# Mutating an antibody Fv against a cyanobacterial anti-sigma factor antagonist

The target was an anti-sigma factor antagonist from Cyanophyceae.

Target sequence: MMQTMTAPRATVIRPNGHFNAANAADFQQYLTAEVTQATHDCVVVNLEQVESMDSAGLMVLVHGLRVAQSLGKSFHLCSVAPSIRIIFELTQLDSVFEILDTPIEVTAA

Starting heavy (HC) and light (LC) chains, each numbered sequentially: VH: EVQLQQSGAELVRPGALVKLSCKASGFNVKFQYMHWVKQRPEQGLEWIGRILLFLESLIYDPKFQGKASITADTSSNTAYLQLSSLTSEDTAVYYCARTIAKYSPRGMDYWGQGTSVTVSS VL: DIQMTQSPASLSVSVGETVTITCRASENINNYLAWYQQKQGKSPQLLVYAASNLADGVPSRFSGSGSGTQYSLKINSLQSEDFGNYYCQHLADYRPLTFGGGTKLEIK

Predicted starting complex, target first:
């Protein structure tokens, strides 16, 4: 019996705390470093532990997506709370980000 | 209501250049992935590439590099496909379509009606 | 690039029969797969997204299934309006979003 497994592996990034103007620069540096250093071409940002987000925080995610695309890596979000999803919808960025309903299926490592 | 309205049929000579348009209504082309798809007569679908204008992000299938150029314009809410150095192999129907990545990657949920390009000597 | 192998290339069946079309990806696409129907002279129309979700307005006789590299579209109790061409497409990550070769579904 021949067993062939070909699957994209994923790097899961799990930020915590507040994604806001006070912390945006630190989160941008953190996210950029993780996307750049990720050994896999699939990056998943799990927002489960993010307590709040404003427009500055949202732009950190936009920057992360831009960096990932420039490096040929996919960029996904998961575990986005309903209150945060509304912010994506109001800014029309829900059409830009791939937001996964079930994060487990893209998690590898 | 979402609609994609494409420009009319083109009859062009080999070596020429053509620019096809796809006007969107019901959504803002700046924030959605706009795709172009080729279908030669009695053939399958070939993905050409896509643009996300908000990020200035362009991806092409390698076999269309140098042949196709995709742009979009927010003021007219229109995506464009330019084809250069036309040959008989470029005779096809060209579709525009959009995807949105709201909850999981959705397929191309709205398509234009297609634009026929005929390259004849 | 991710290659999509679709089978069969054509299928001749009668109204009322059940049809299964398959699509194999050259690597895991994590259920990022869509199915389209194209009737002669018309634009393609989305049937299934994310492997198993029916698009709005698609009859429940259509269903998608699969995971990893193997995916299927099933049409139960085929109707006369279901004849035409069917295509799969992967939408995994940043690589070209290639289509399968298509399946022509003809009335027997």
């Amino acid at each position: 019996m021949m067993q062939t497994m070909t699957a994209p592996r994923a790097t899961v990034i799990r930020p915590n705390g507040h994604f806001n103007a006070a912390n945006a620069a630190d989160f941008q540096q953190y996210l950029t470093a993780e996307v750049t250093q990720a050994t896999h071409d699939c990056v998943v940002v799990n927002l489960e532990q993010v307590e709040s987000m404003d427009s500055a925080g949202l732009m950190v995610l936009v920057h992360g997506l831009r960096v990932a695309q420039s490096l040929g890596k996919s960029f996904h979000l998961c575990s986005v709370a309903p209150s945060i999803r509304i912010i994506f919808e109001l800014t029309q960025l829900d059409s830009v980000f791939e937001i996964l309903d079930t994060p487990i299926e893209v998690t590898a490592a | 209501e979402v609609q994609l309205q494409q420009s009319g049929a083109e009859l062009v000579r080999p070596g020429a250049l053509v620019k096809l348009s796809c006007k969107a209504s019901g959504f803002n082309v700046k924030f959605q992935y706009m795709h172009w798809v080729k279908q030669r007569p009695e053939q399958g679908l070939e993905w050409i590439g896509r643009i996300l204008l908000f990020l200035e992000s362009l991806i092409y299938d390698p076999k269309f590099q140098g042949k196709a150029s995709i742009t979009a314009d927010t003021s007219s809410n229109t995506a464009y496909l330019q084809l250069s150095s036309l040959t008989s192999e470029d005779t096809a129907v060209y579709y525009c379509a959009r995807t949105i990545a709201k909850y999981s990657p959705r397929g191309m949920d709205y398509w234009g009606q297609g634009t026929s390009v005929t390259v004849s000597s | 690039d991710i290659q999509m192998t679709q089978s069969p290339a054509s299928l001749s069946v009668s109204v009322g029969e059940t049809v299964t079309i398959t699509c194999r990806a050259s690597e895991n696409i994590n259920n990022y797969l869509a199915w389209y129907q194209q009737k002669q002279g018309k634009s393609p129309q989305l049937l299934v997204y994310a492997a198993s979700n029916l698009a709005d307005g698609v009859p429940s006789r259509f269903s998608g299934s699969g995971s990893g590299t193997q995916y299927s579209l099933k049409i139960n109790s085929l109707q006369s309006e279901d004849f035409g061409n069917y295509y799969c497409q992967h939408l995994a990550d940043y690589r070209p979003l290639t289509f399968g070769g298509g399946t022509k579904l003809e009335i027997k």

All structures and binding effects here were predicted from modelled interfaces, not measured.

## The heavy-chain loops

Trial 1 made HC K102L in CDR-H3. The lysine lay against target D94, forming a salt bridge and a backbone-to-backbone hydrogen bond with it. The mutation was predicted to be deleterious, and no reliable binding mode emerged. Leucine keeps the backbone groups but probably makes a poor neighbor for a carboxylate.

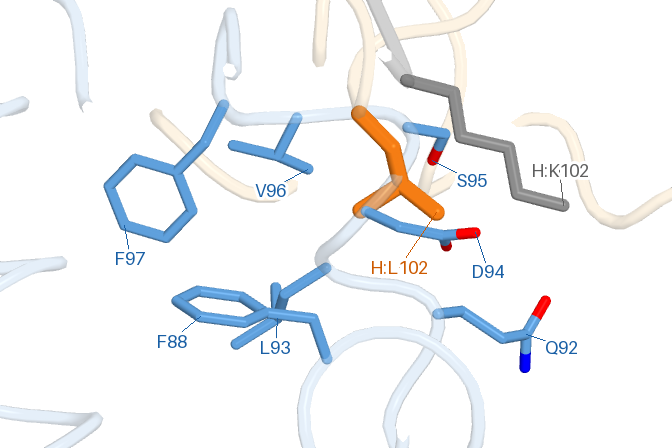
HC K102L overlaid on the parent pose near target D94 and S95, with the old side chain gray, the new one orange and target residues blue. These views use one predicted model apiece and draw its polar contacts as dashes; the discussion ignores those that don't recur across predictions.

Trial 2 paired HC Y33L with LC E27I. Y33, in CDR-H1, rested on target V96 and hydrogen-bonded to its backbone and to target Q69, while E27 had no consistent contact. Predicted affinity fell, and the model could not place the variant convincingly. Losing the tyrosine's contacts was the likelier cause.

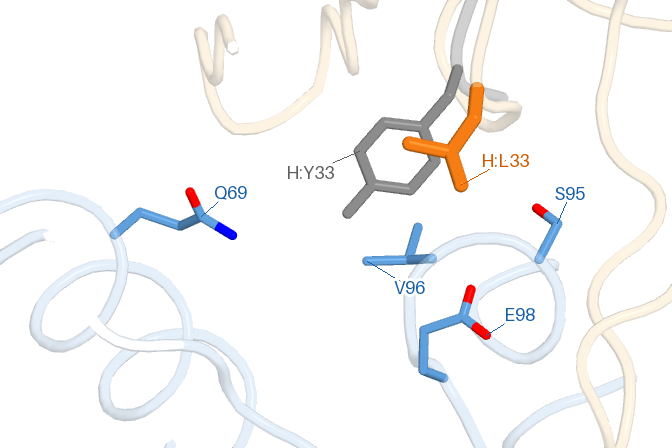
HC Y33L near target Q69, S95 and V96.

Trial 3 combined HC Y33H with HC Y103S, replacing that same tyrosine and a CDR-H3 ring that leaned on target D101. This was a poorer predicted binder, with an uncertain pose. Histidine can hydrogen-bond but may have been too short, although either mutation could have been responsible.

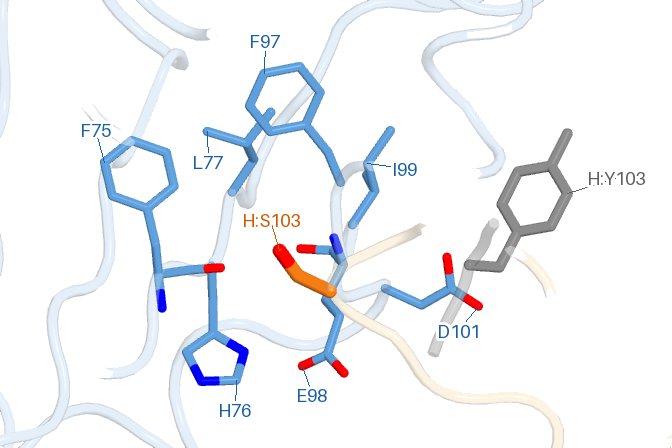
HC Y103S overlaid on the parent pose near target E98, I99 and D101.

In trial 4, HC Y103S came with HC F54L in CDR-H2, where the phenylalanine touched target V62 and L93. The pair was predicted to be deleterious and gave no dependable structure. Sharing Y103S with the previous trial made that mutation a suspect, but it was never tested alone.

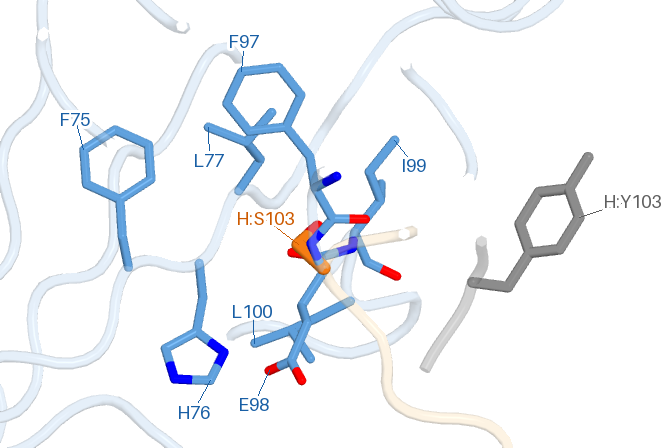
HC Y103S overlaid on the parent pose near target F97, E98 and L100.

## The light-chain edge and the HC aromatics

Trial 5 introduced HC P105Y and LC Y94H. The proline grazed target E98, and the CDR-L3 tyrosine lay across target D41, G72 and K73. Predicted affinity dropped, with no well-defined pose. Removing proline may have loosened CDR-H3, or the smaller histidine may have covered its patch less well.

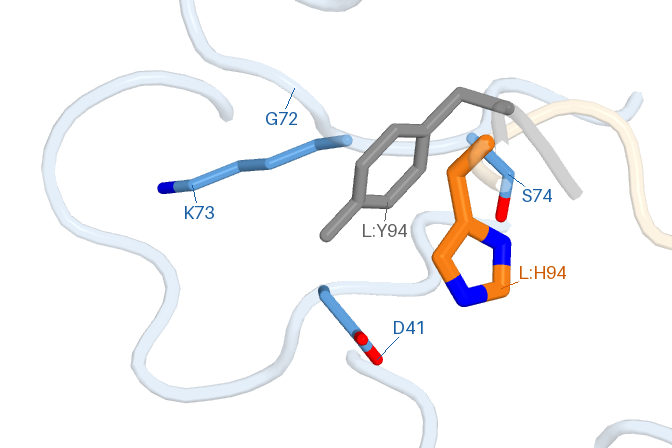
LC Y94H overlaid on the parent pose near target D41, G72 and K73.

Trial 6 tried LC E27D and LC N31L, at two CDR-L1 positions without lasting target contact. The pair was predicted to be neutral. D27 only brushed target M5 and L31 stayed uninvolved, as might be expected at the periphery. The parent sequence was kept.

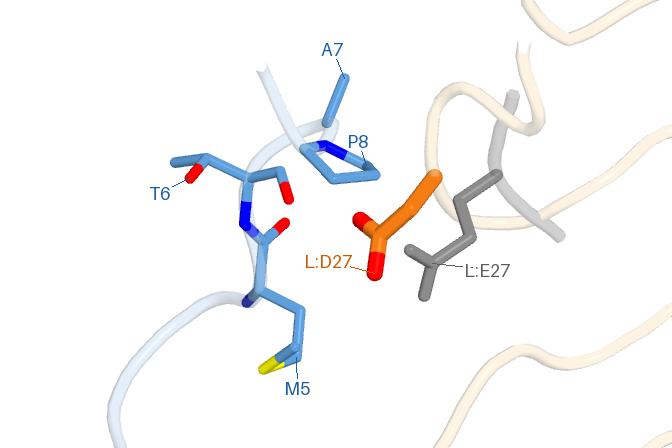
LC E27D near target M5 through P8.

Trial 7 made HC Y33F alone, removing just the hydroxyl from the residue that linked target Q69 and V96. The result was a poorer predicted binder that could not be positioned reliably. Since the ring remained, the hydroxyl's hydrogen bonding probably mattered, which also fit the leucine and histidine results.

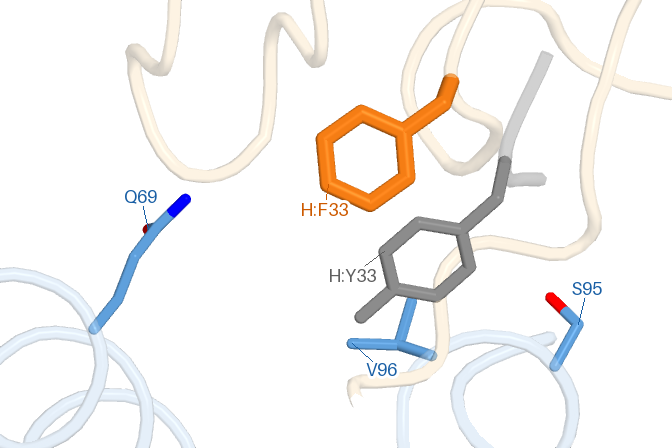
HC Y33F near target Q69 and V96.

Trial 8 made LC D93H in CDR-L3, where the aspartate had only skimmed target S74. The mutation was predicted to be beneficial and entered the parent sequence. H93 made marginal contact with target E98, too little to explain the gain. Removing a negative charge near that glutamate may have helped.

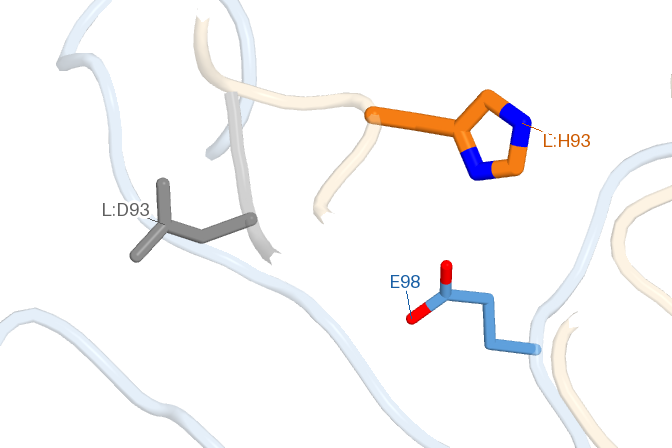
LC D93H near target E98, with the old binder overlaid on the new pose.

Trial 9 combined HC F54I with LC N30Y. F54 sat on target V62 and L93, and N30 on target P8. Predicted affinity was essentially unchanged, so neither was adopted. I54 reached target L93 and V96 only lightly, and Y30 kept the P8 contact. The ring at HC 54 seemed dispensable, unless the tyrosine offset its loss.

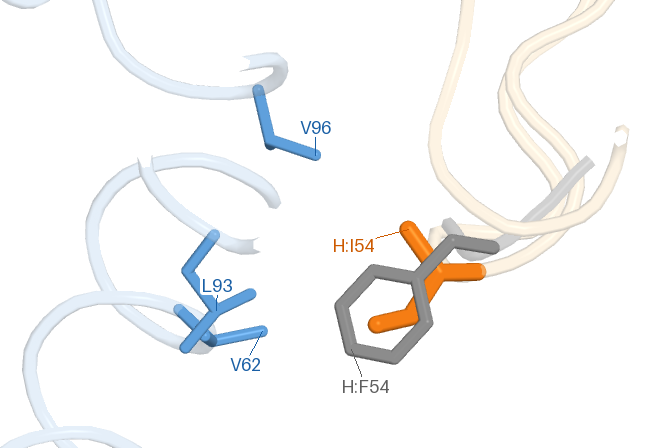
HC F54I near target V62, L93 and V96.

## Around target Q92 to V96

Trial 10 joined HC F31S to HC K102L. F31, in CDR-H1, covered target Q92 and L93, and its backbone hydrogen-bonded to target S95. In this parent, K102 touched target D94 and made a backbone bond with target I99. Predicted affinity fell sharply, and no credible pose was found. K102L had already been unfavorable alone, and losing the phenyl ring plausibly added to the cost.

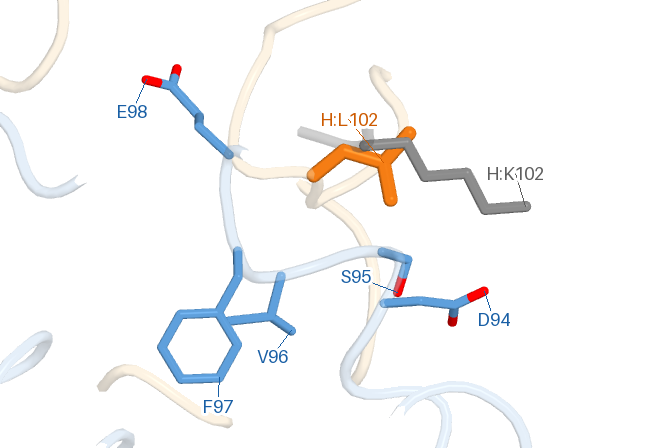
HC K102L overlaid on the parent pose near target D94 through E98.

Trial 11 made HC F31E and HC S57Y, replacing the ring on target Q92 and L93 and a CDR-H2 serine hydrogen-bonded to target Q69. This was a much poorer predicted binder, without a trustworthy structure. A charge beside the target's leucine, crowding at Q69, or both could have been at fault.

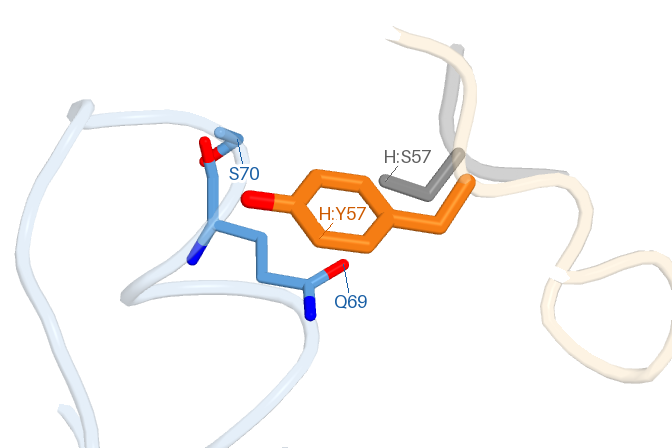
HC S57Y overlaid on the parent pose near target Q69 and S70.

Trial 12 brought together HC T99I, HC I100D and LC N30Y. T99 had no persistent contact, I100 touched target S95, and N30 touched target P8. Predicted affinity rose, and all three joined the parent sequence.

HC I99 remained out of contact, D100 added a hydrogen bond to target S95, and LC Y30 spread over target A7 and P8. Elsewhere, HC Q32 bonded to S95 while HC F31 lost its backbone bond there. HC P105 settled against target E98, and LC Y94 against target Q69. A polar partner for serine and a ring against proline both made chemical sense, but no single mutation could be credited.

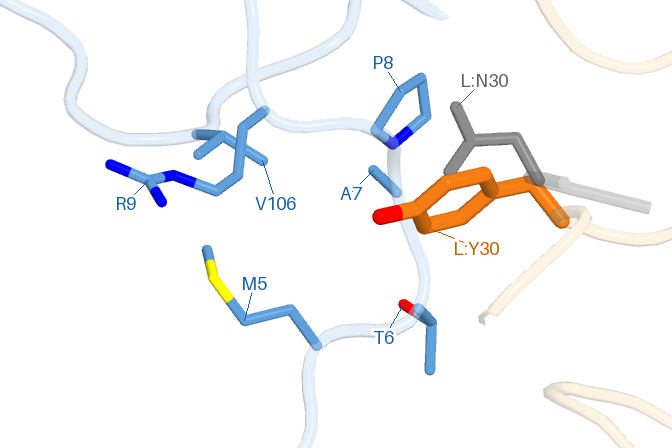
LC N30Y near target A7, P8 and R9.

Trial 13 tested HC F31K with HC R50Y. F31 now contacted target Q92, L93 and V96, while R50, in CDR-H2, just reached target Q69. The pair was predicted to be strongly deleterious, and its placement was unresolved. Lysine likely suited this largely nonpolar patch poorly, though R50Y may have contributed.

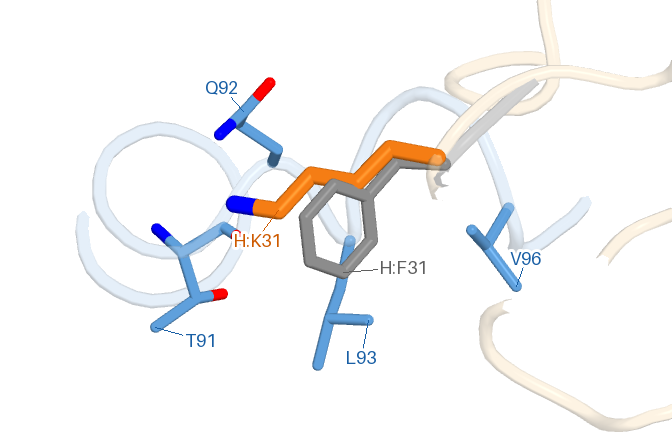
HC F31K overlaid on the parent pose near target Q92, L93 and V96.

Trial 14 made HC D100T, replacing the aspartate that touched and hydrogen-bonded to target S95. It was predicted to be neutral, and the parent sequence stood. Threonine kept only a faint S95 contact, suggesting that neither the charge nor that bond was essential.

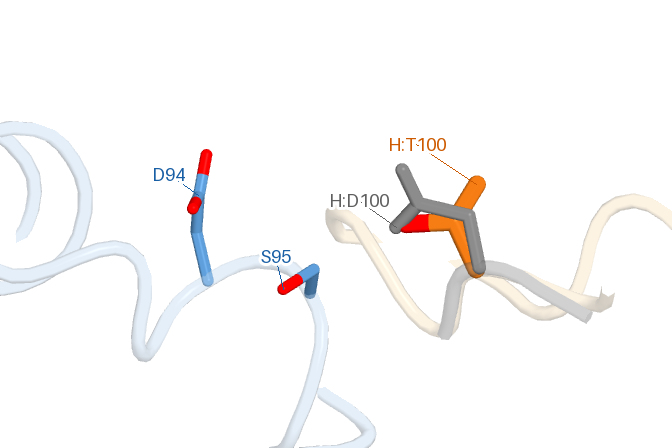
HC D100T near target D94 and S95.

Trial 15 paired HC F31M with HC Q32D, changing the ring on target Q92, L93 and V96 and the glutamine bonded to target S95. Predicted affinity dropped steeply, with no convincing pose. Methionine is hydrophobic, so the flat shape of phenylalanine may have mattered. Alternatively, the shorter, charged aspartate may have been poorly accommodated.

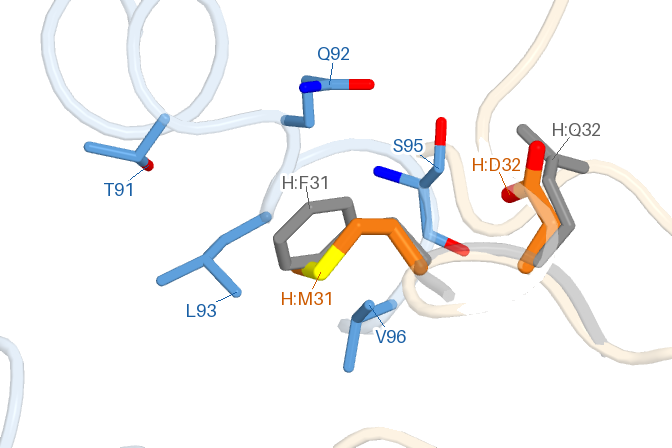
HC F31M and Q32D overlaid on the parent pose near target Q92, L93, S95 and V96.

## CDR-H2 and the CDR-L1 contact

Trial 16 combined HC L52Q and HC F54I. L52 rested on target V96, and F54 on target V62 and L93. The variant was a better predicted binder and became the parent sequence.

The pose shifted, with Q52 still on V96 and I54 only grazing V62 and L93. HC R50 gained a hydrogen bond to target Q69, and HC L55 reached V96. HC F31 left L93 and V96, and HC Q32 lost its bond to target S95. The benefit may have come from this reseating rather than either side chain's own contacts.

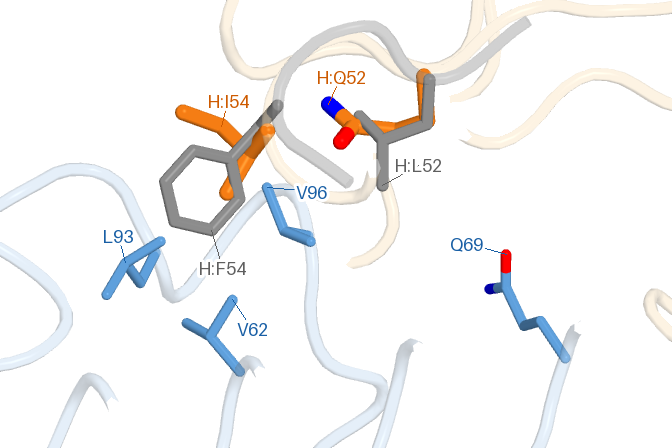
HC F54I and L52Q near target V62, Q69, L93 and V96.

Trial 17 made HC R50K and LC Y30R. The arginine hydrogen-bonded to target Q69, and the tyrosine covered target A7 and P8. Predicted affinity declined.

The binder moved, leaving K50 without a stable contact while R30 formed a salt bridge with target D41. LC H93 gained contacts with target S74 and E98, and HC F31 regained target L93. However, HC Y33 lost its bond to Q69, HC Q52 left target V96, and HC L55 lost its backbone bond to target R66. The new contacts apparently could not repay those losses.

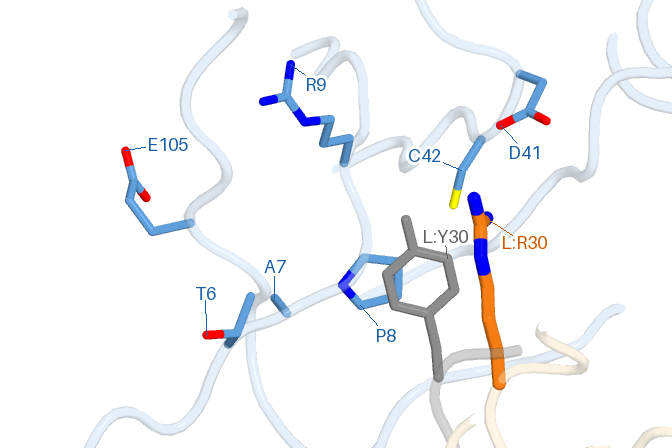
LC Y30R near target A7, P8 and D41.

Trial 18 introduced HC E56D, HC D100G and LC Y30G. E56 lay against target R66 in a salt bridge, D100 hydrogen-bonded to target S95, and Y30 sat on target A7 and P8. The combination was predicted to be highly deleterious.

None of the new residues held a contact, and the pose moved. HC Q32 regained S95, but HC A101 and K102 lost their backbone bonds to target S95 and D94, and A101 left target V96. Aspartate was probably too short to reach R66, and glycine may have loosened CDR-H3, but the effects were not separated.

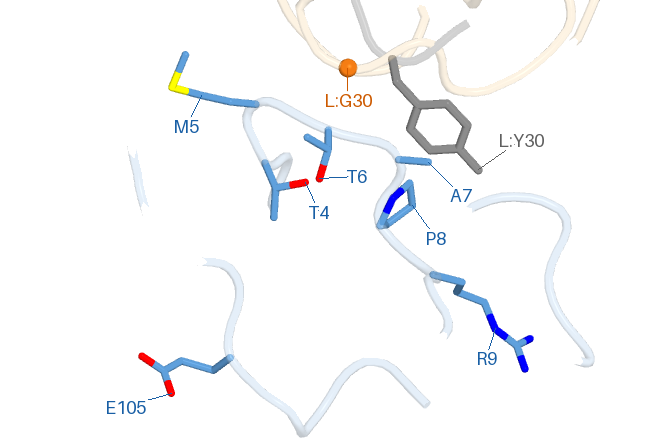
LC Y30G near target T6, A7 and P8.

## What this target wants from a binder

The best design came from trial 16 and carried HC L52Q, F54I, T99I and I100D with LC N30Y and D93H. It was a far better predicted binder than the start, although its modelled interface was only moderately certain.

Final sequences: VH: EVQLQQSGAELVRPGALVKLSCKASGFNVKFQYMHWVKQRPEQGLEWIGRIQLILESLIYDPKFQGKASITADTSSNTAYLQLSSLTSEDTAVYYCARIDAKYSPRGMDYWGQGTSVTVSS VL: DIQMTQSPASLSVSVGETVTITCRASENIYNYLAWYQQKQGKSPQLLVYAASNLADGVPSRFSGSGSGTQYSLKINSLQSEDFGNYYCQHLAHYRPLTFGGGTKLEIK

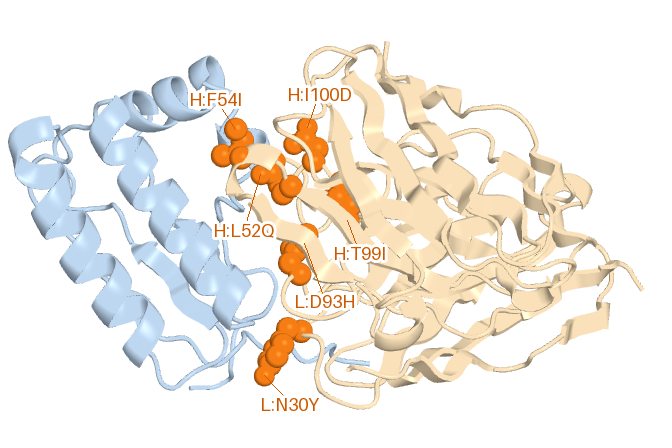
The final complex, with the target pale blue, the binder pale orange and side chains differing from the start as orange spheres.

The predictions favored hydrogen-bond partners for target Q69, supplied by HC Y33, R50 and S57, and packing around target V96 from HC Y33, Q52, L55 and A101. Single mutations gave the firmest support to tyrosine at HC 33, lysine over leucine at HC 102 beside target D94, and histidine over aspartate at LC 93. Backbone bonds from HC A101 and K102 to target S95 and D94 also appeared worth preserving.

Combined mutations pointed less firmly to phenylalanine at HC 31 against target Q92, glutamate at HC 56 reaching target R66, and tyrosines at HC 103, LC 30 and LC 94. HC 54 accepted isoleucine, and HC 100 accepted aspartate or threonine. The predictions argued against removing the HC Y33 hydroxyl, replacing HC F31, cutting contact residues down to glycine, or trading the Q69 hydrogen bonds for a peripheral salt bridge.